# Side-chain edits in a minibinder against Arabidopsis SAUR24

The starting design is a 64-residue minibinder that lays two helices against the auxin-responsive protein SAUR24 of Arabidopsis thaliana. All structures and binding outcomes here come from computation, and none has been measured.

Target sequence: MAFVRSLLGAKKILSRSTGAGSAAPKGFLAVYVGESQKKRYLVPVSYLNQPSFQALLSKSEEEFGFDHPMGGLTIPCPEDTFINVTSRLQ

Starting design: PPPKTVEEVPEPREMRSVIAELYEMLRRGAGDREKVRRILKVIRIFERMLANMIRRDERRRAAQ

Modelled complex:
């Protein structure tokens, strides 16, 4: 039951937000993902403790950097790479 | 009117909250050296992002 609810929560978070960038809910982090057109995702802050997400962040910094002019957490990786990594998180 | 980016871009206070959570994760995982190393890498990324946000905010205020 708890595992299934976590997966459903992750799927909800992965759905695109079309509204203006409002503050993320408590316990969540807003990330912008994409190489050209950024999509806004909400991820649980607990993802930062997951090895595969940590590896994604490290690789993205090495290859692209995080020096976005608008600031905030922008992950310049392909969207399907992001979805593939986050779909495996617990 | 103030720029919309203040409301639509993560503020330094939000980034500080995320970094504080990362240090809490580090403290809880202190017995696992590999976990500590990975979390420290993430902390460095987020601290760099925070420093850039502060520098950008300082430039904006100086230009007003």
């Amino acid at each position: 039951m708890a595992f299934v609810r976590s997966l459903l929560g992750a799927k909800k978070i992965l759905s695109r937000s079309t509204g203006a960038g409002s503050a993320a809910p408590k316990g969540f982090l807003a990330v912008y993902v994409g190489e050209s057109q950024k999509k806004r995702y909400l991820v649980p802050v607990s993802y930062l403790n997951q090895p595969s997400f940590q590896a994604l962040l490290s690789k993205s910094e090495e290859e692209f950097g995080f020096d976005h002019p608008m600031g905030g957490l922008t992950i310049p990786c392909p969207e399907d790479t992001f979805i593939n990594v986050t779909s495996r998180l617990q | 009117p103030p720029p919309k980016t203040v409301e639509e871009v993560p503020e330094p206070r939000e980034m500080r909250s995320v970094i504080a959570e990362l240090y809490e994760m580090l403290r809880r995982g202190a017995g696992d050296r590999e976990k500590v190393r990975r979390i420290l890498k993430v902390i460095r990324i987020f601290e760099r992002m925070l420093a850039n946000m502060i520098r950008r905010d300082e430039r904006r205020r100086a230009a007003q």

On binder helix 1, E21, L22 and M25 cover a patch formed by target V45, L48 and N49. Helix 2 runs from R38, beside target P51 and Q54, through I45, F46 and M49, which meet a hydrophobic surface of target L48, L57, F66 and L73. Binder R48 forms a salt bridge with target E61. This design is the current lead until a variant improves on it. Below, residues belong to the binder unless marked as the target's.

## F46M+M49V

F46 rests on target L48 and L73, and M49 on target F66 and L73. With both replaced, predicted binding is about the same, so the edits are dropped. The pose shifts: M46 meets target L57 and L73, and V49 meets target G72 and L73. New contacts from E8 to target Y32 and R40 may offset those R38 loses.

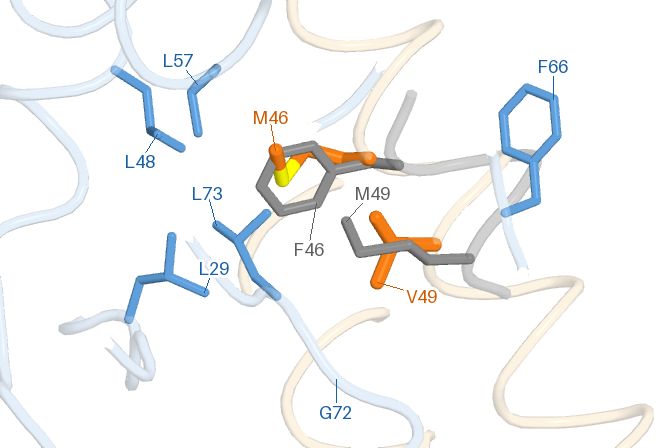
F46M+M49V near target L48, L57, F66 and L73, with old side chains gray, new ones orange and target residues blue. Throughout, dashed lines are the polar contacts of just the one model drawn; the discussion ignores those that don't recur across predictions.

## R38V

R38 lies against target P51 and hydrogen-bonds to target Q54. The valine variant is predicted to bind more weakly. Its placement is uncertain, but a short, nonpolar side chain probably cannot supply arginine's reach or hydrogen bonds.

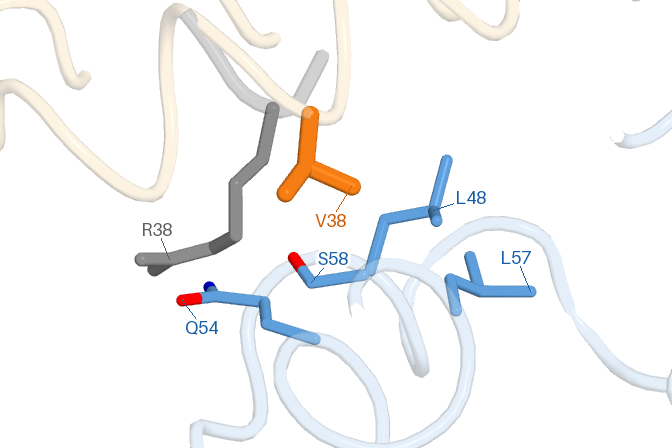
R38V with target L48, Q54, L57 and S58, the old binder overlaid on the new pose.

## E8H+R48Y

E8, in a loop, only grazes target Y32, while R48 pairs with target E61. Together the edits weaken predicted binding and leave no reliable pose. Tyrosine cannot keep the salt bridge, which may contribute, though neither edit is tested alone.

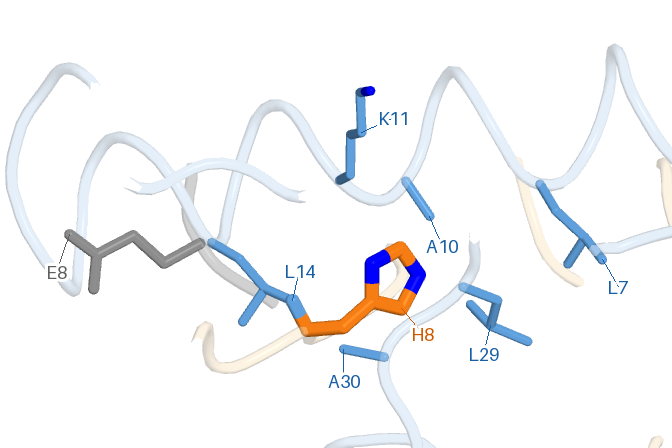
E8H with target L7, K11, L14 and L29, the old binder superposed on the new pose.

## V42L

V42 sits against target Q54, and leucine adds one carbon. This variant is predicted to bind more weakly than the current lead. Its contacts cannot be assigned with confidence, but the result suggests little spare room where helix 2 meets the target here.

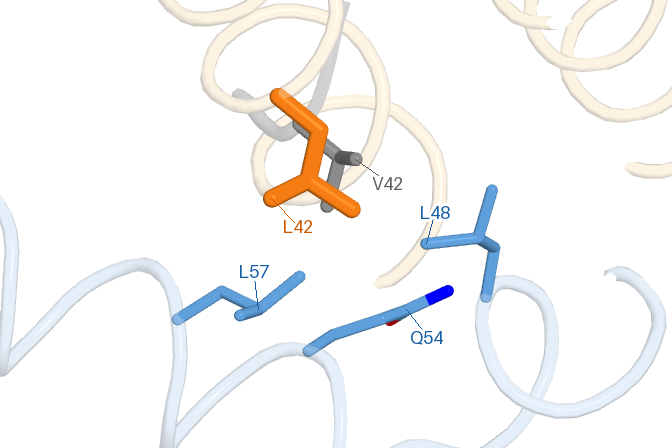
V42L beside target L48, Q54 and L57.

## K41T+M49F

K41 just brushes target S58, whereas M49 lies on target F66 and L73. Weaker binding is predicted for the pair, with no dependable structure. A rigid ring may fit less readily than methionine in this design, or the β-branched threonine may unsettle the helix.

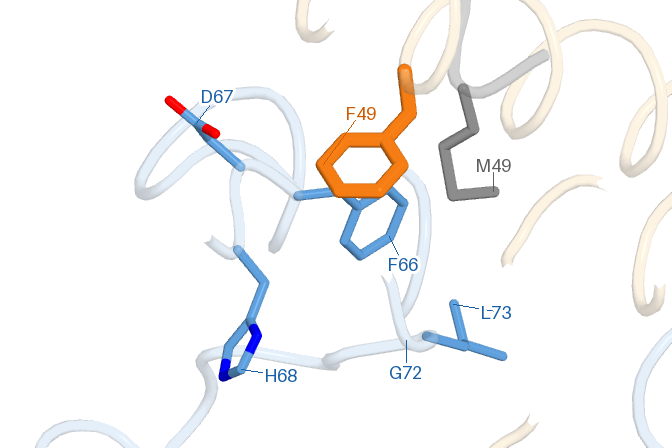
M49F among target F66, H68, G72 and L73.

## E21L+F46Y

E21 touches target V45, and F46 contacts target L48 and L73. The variant is expected to bind more weakly, and its pose is unresolved. Burying a hydroxyl among leucines could be costly, although E21L may equally be responsible.

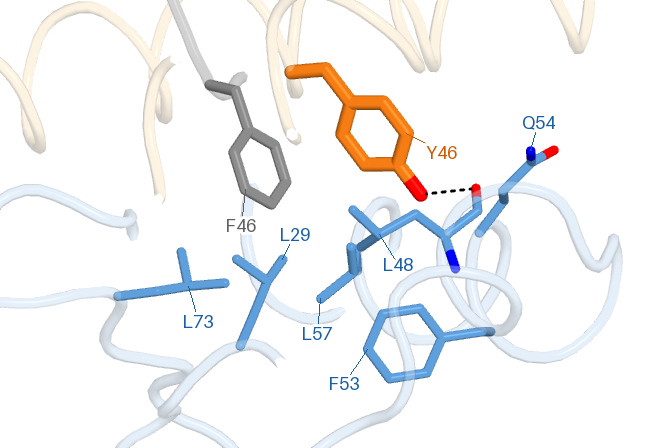
F46Y with target L29, L48, L57 and L73.

## K35N

K35, on helix 2, makes no lasting contact with the target. Asparagine leaves predicted binding essentially unchanged and is not kept. That fits a position outside the interface, though the variant's pose is uncertain.

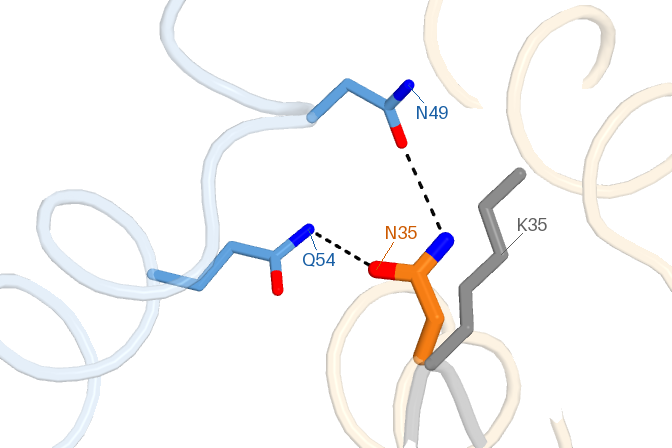
K35N with target N49 and Q54.

## P12I

P12 belongs to helix 1 and has no consistent partner on the target. With isoleucine the design is predicted to bind more tightly, and it becomes the current lead. I12 has no consistent partner either, so contacts do not explain the gain. Replacing proline might alter how the helix begins.

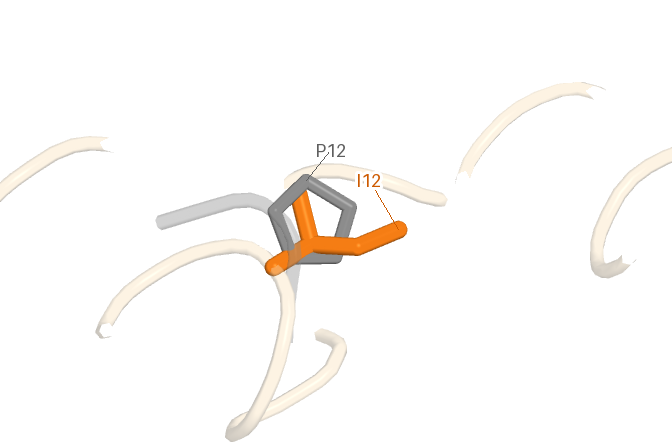
P12I, with no target residue near enough to draw.

## I45M+R56E

In the current lead, I45 touches target L57, E61 and F66, and R56 forms a salt bridge with target D67. Predicted binding holds level, and the pair is set aside. M45 retains only target F66, E56 puts like charge beside target D67, and the R48 salt bridge disappears. Helix 1 may compensate, as E14 reaches target A24 and A30, and V18 meets target L29.

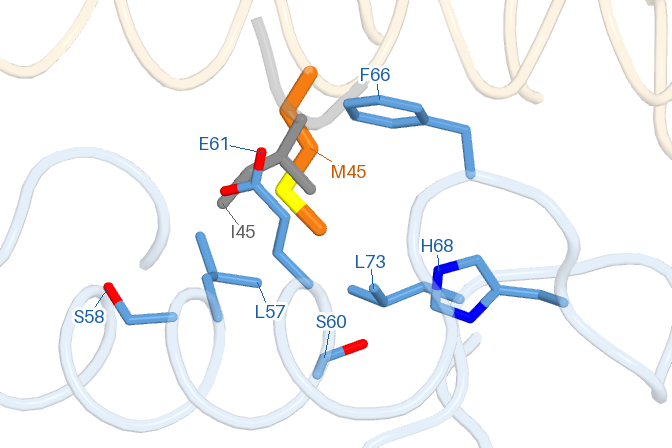
I45M near target L57, E61 and F66.

## V42A+I45R

V42 abuts target Q54, and a turn further along, I45 lies on target L57, E61 and F66. This combination is predicted to bind more tightly and takes over as the current lead.

A42 now contacts target L48. R45 stays against target L57 while adding a hydrogen bond to target S58 and a salt bridge with target E61. V18 and L22 also gain hydrophobic contacts, although R38 loses its hydrogen bond to target Q54. Alanine may let the helices settle while arginine serves both greasy and polar neighbours, but the credit cannot be divided.

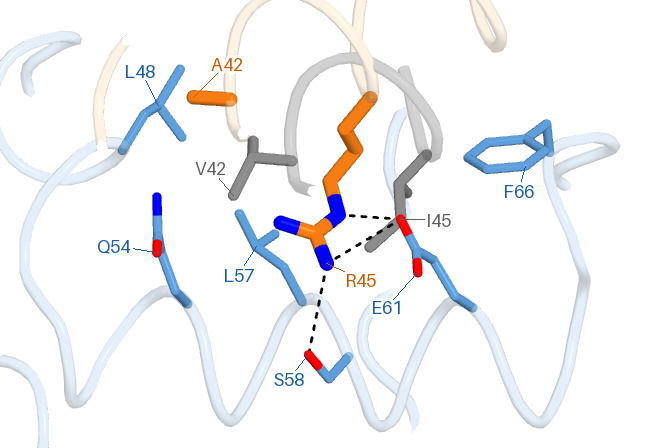
V42A+I45R with target L48, Q54, L57, S58 and E61.

## R45Y+N52V

R45 engages target L57, S58 and E61, while N52 hydrogen-bonds to target D67 and the backbone of target F66. Tighter binding is predicted, and both edits enter the current lead.

Y45 lies against target E61 and F66 and hydrogen-bonds to target H68 and the backbone of target G65. V52 stays on target F66 and D67 without the hydrogen bonds, and F46 picks up target L57. Better packing around target F66 plausibly outweighs the lost polar interactions, through either edit or both.

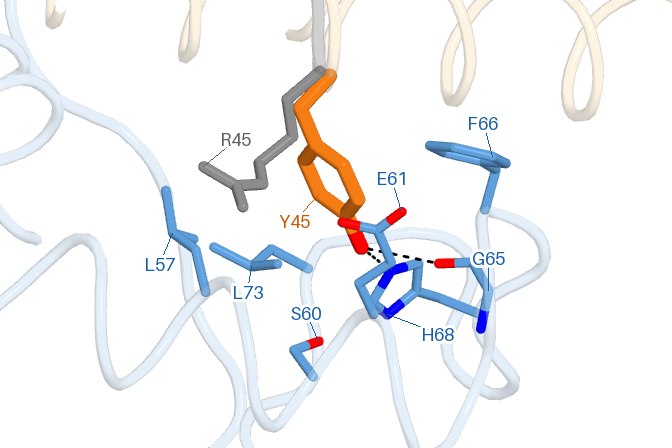
R45Y among target E61, G65, F66 and H68.

## M49V

M49 now spans target F66, H68, G72 and L73. Shortened to valine, it gives a variant predicted to bind more weakly. V49 keeps target F66 and H68 but loses the others, and helix 1 gives up some contacts while gaining another. Reach seems to matter in this pose; the earlier tolerance of valine came with F46M and a shifted binder.

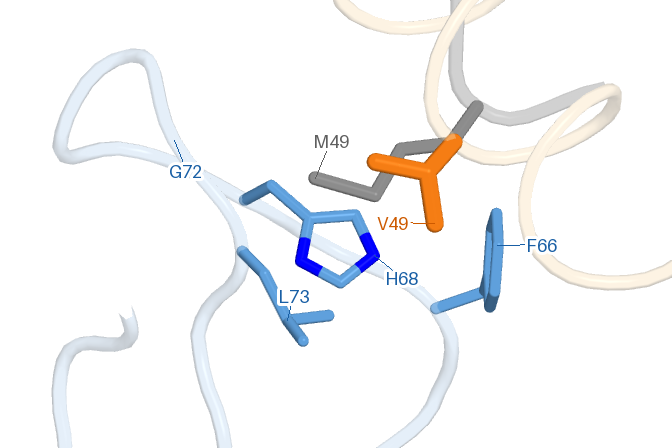
M49V beside target F66, H68, G72 and L73.

## R38E+R56N

R38 contacts target N49, P51 and Q54, with a hydrogen bond to the backbone of target N49, and R56 pairs with target D67. The variant is predicted to bind far more weakly, and no trustworthy pose emerges. R38E is the likelier cause, since R38V was also unfavorable and R56E was tolerated alongside I45M, but this pair does not isolate it.

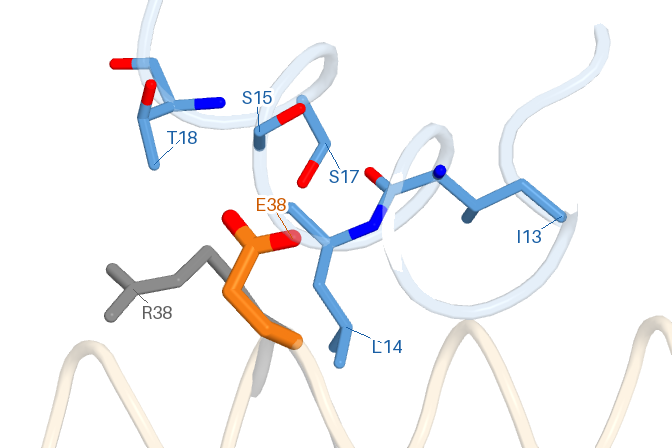
R38E with target I13, L14, S15, S17 and T18, the old binder overlaid on the new pose.

## F46L+D57E

F46 nestles among target L29, L48, L57 and L73, while D57 has no stable target contact. Computed binding hardly changes, so the current lead stands. L46 reaches only target L48, but Y45 extends onto target L57 and L73, perhaps covering for the missing ring. E57 stays out of the interface.

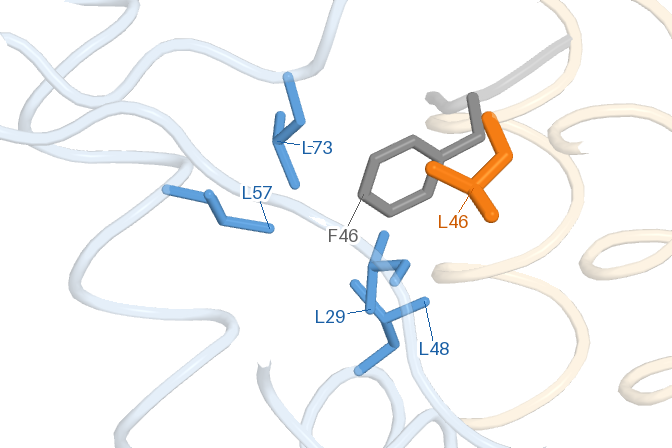
F46L among target L29, L48, L57 and L73.

## M49Y

Tyrosine replaces the methionine lying across target F66, H68, G72 and L73. The result is predicted to bind more tightly and becomes the current lead.

Y49 contacts target F66, H68 and L73 and hydrogen-bonds to the backbone of the last. Y45 gains target L57 and L73 while losing its bond to target G65. A ring that both fills the site and satisfies a backbone group probably explains the gain. Phenylalanine lacks that hydroxyl, though its earlier test included K41T and a different background.

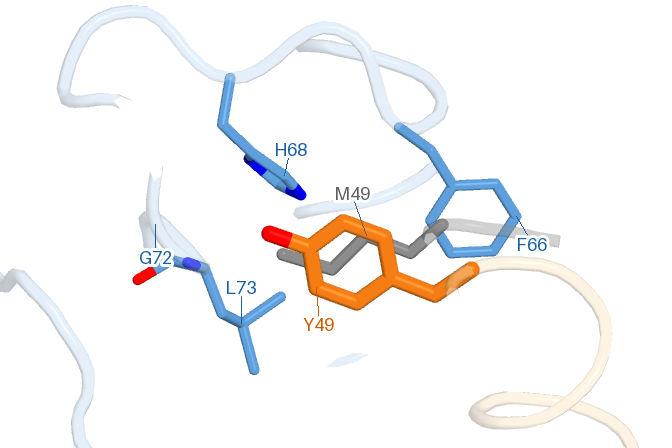
M49Y beside target F66, H68, G72 and L73.

## I39H+K41H

I39 touches target N49, and K41 touches target Q54. The double histidine variant is predicted to bind about as well as the current lead and is not adopted. Both contacts persist, and H39 adds a hydrogen bond to target N49. That bond may gain little over bonding to water, and A42 and Y45 lose contact with target L48 and L73, respectively.

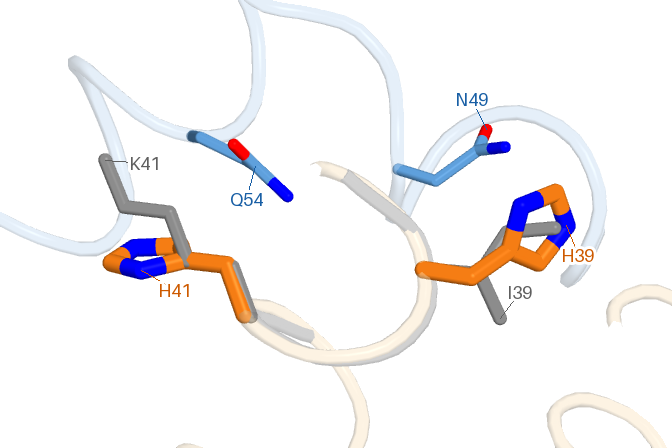
I39H+K41H with target N49 and Q54.

## The final design: P12I+V42A+I45Y+M49Y+N52V

The best design overall is the one completed by M49Y. It is predicted to bind far more tightly than the start, and its interface is modelled with confidence.

Final design: PPPKTVEEVPEIREMRSVIAELYEMLRRGAGDREKVRRILKAIRYFERYLAVMIRRDERRRAAQ

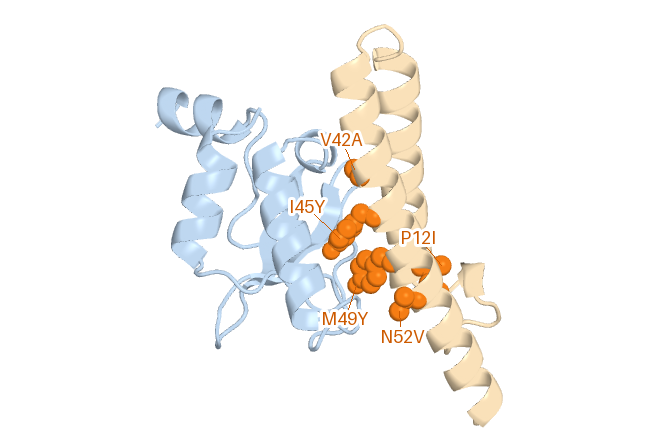
The final complex, with the target pale blue, the binder pale orange and side chains that differ from the start as orange spheres.

## What SAUR24 wants from a binder

The predictions favor tyrosines at binder positions 45 and 49, where the rings cover target L57, F66 and L73 and hydrogen bonds reach the target backbone. They also favor arginine at 38, beside target N49 and P51, and a small residue at 42. Valine at 52 suits target F66, though it, A42 and Y45 each arrived with another edit.

Position 46 appears to want a hydrophobe, with methionine and leucine tolerated in paired edits. V18, L22 and M25 supply nonpolar cover around target V45, and isoleucine at 12 helps without steady contact. The salt bridges from R48 and R56 to target E61 and D67 remain, although one variant loses both at no net predicted cost.

The predictions argue against replacing R38, enlarging position 42 to leucine, or shortening position 49 once Y45 is in place. More tentatively, they disfavor a hydroxyl at 46.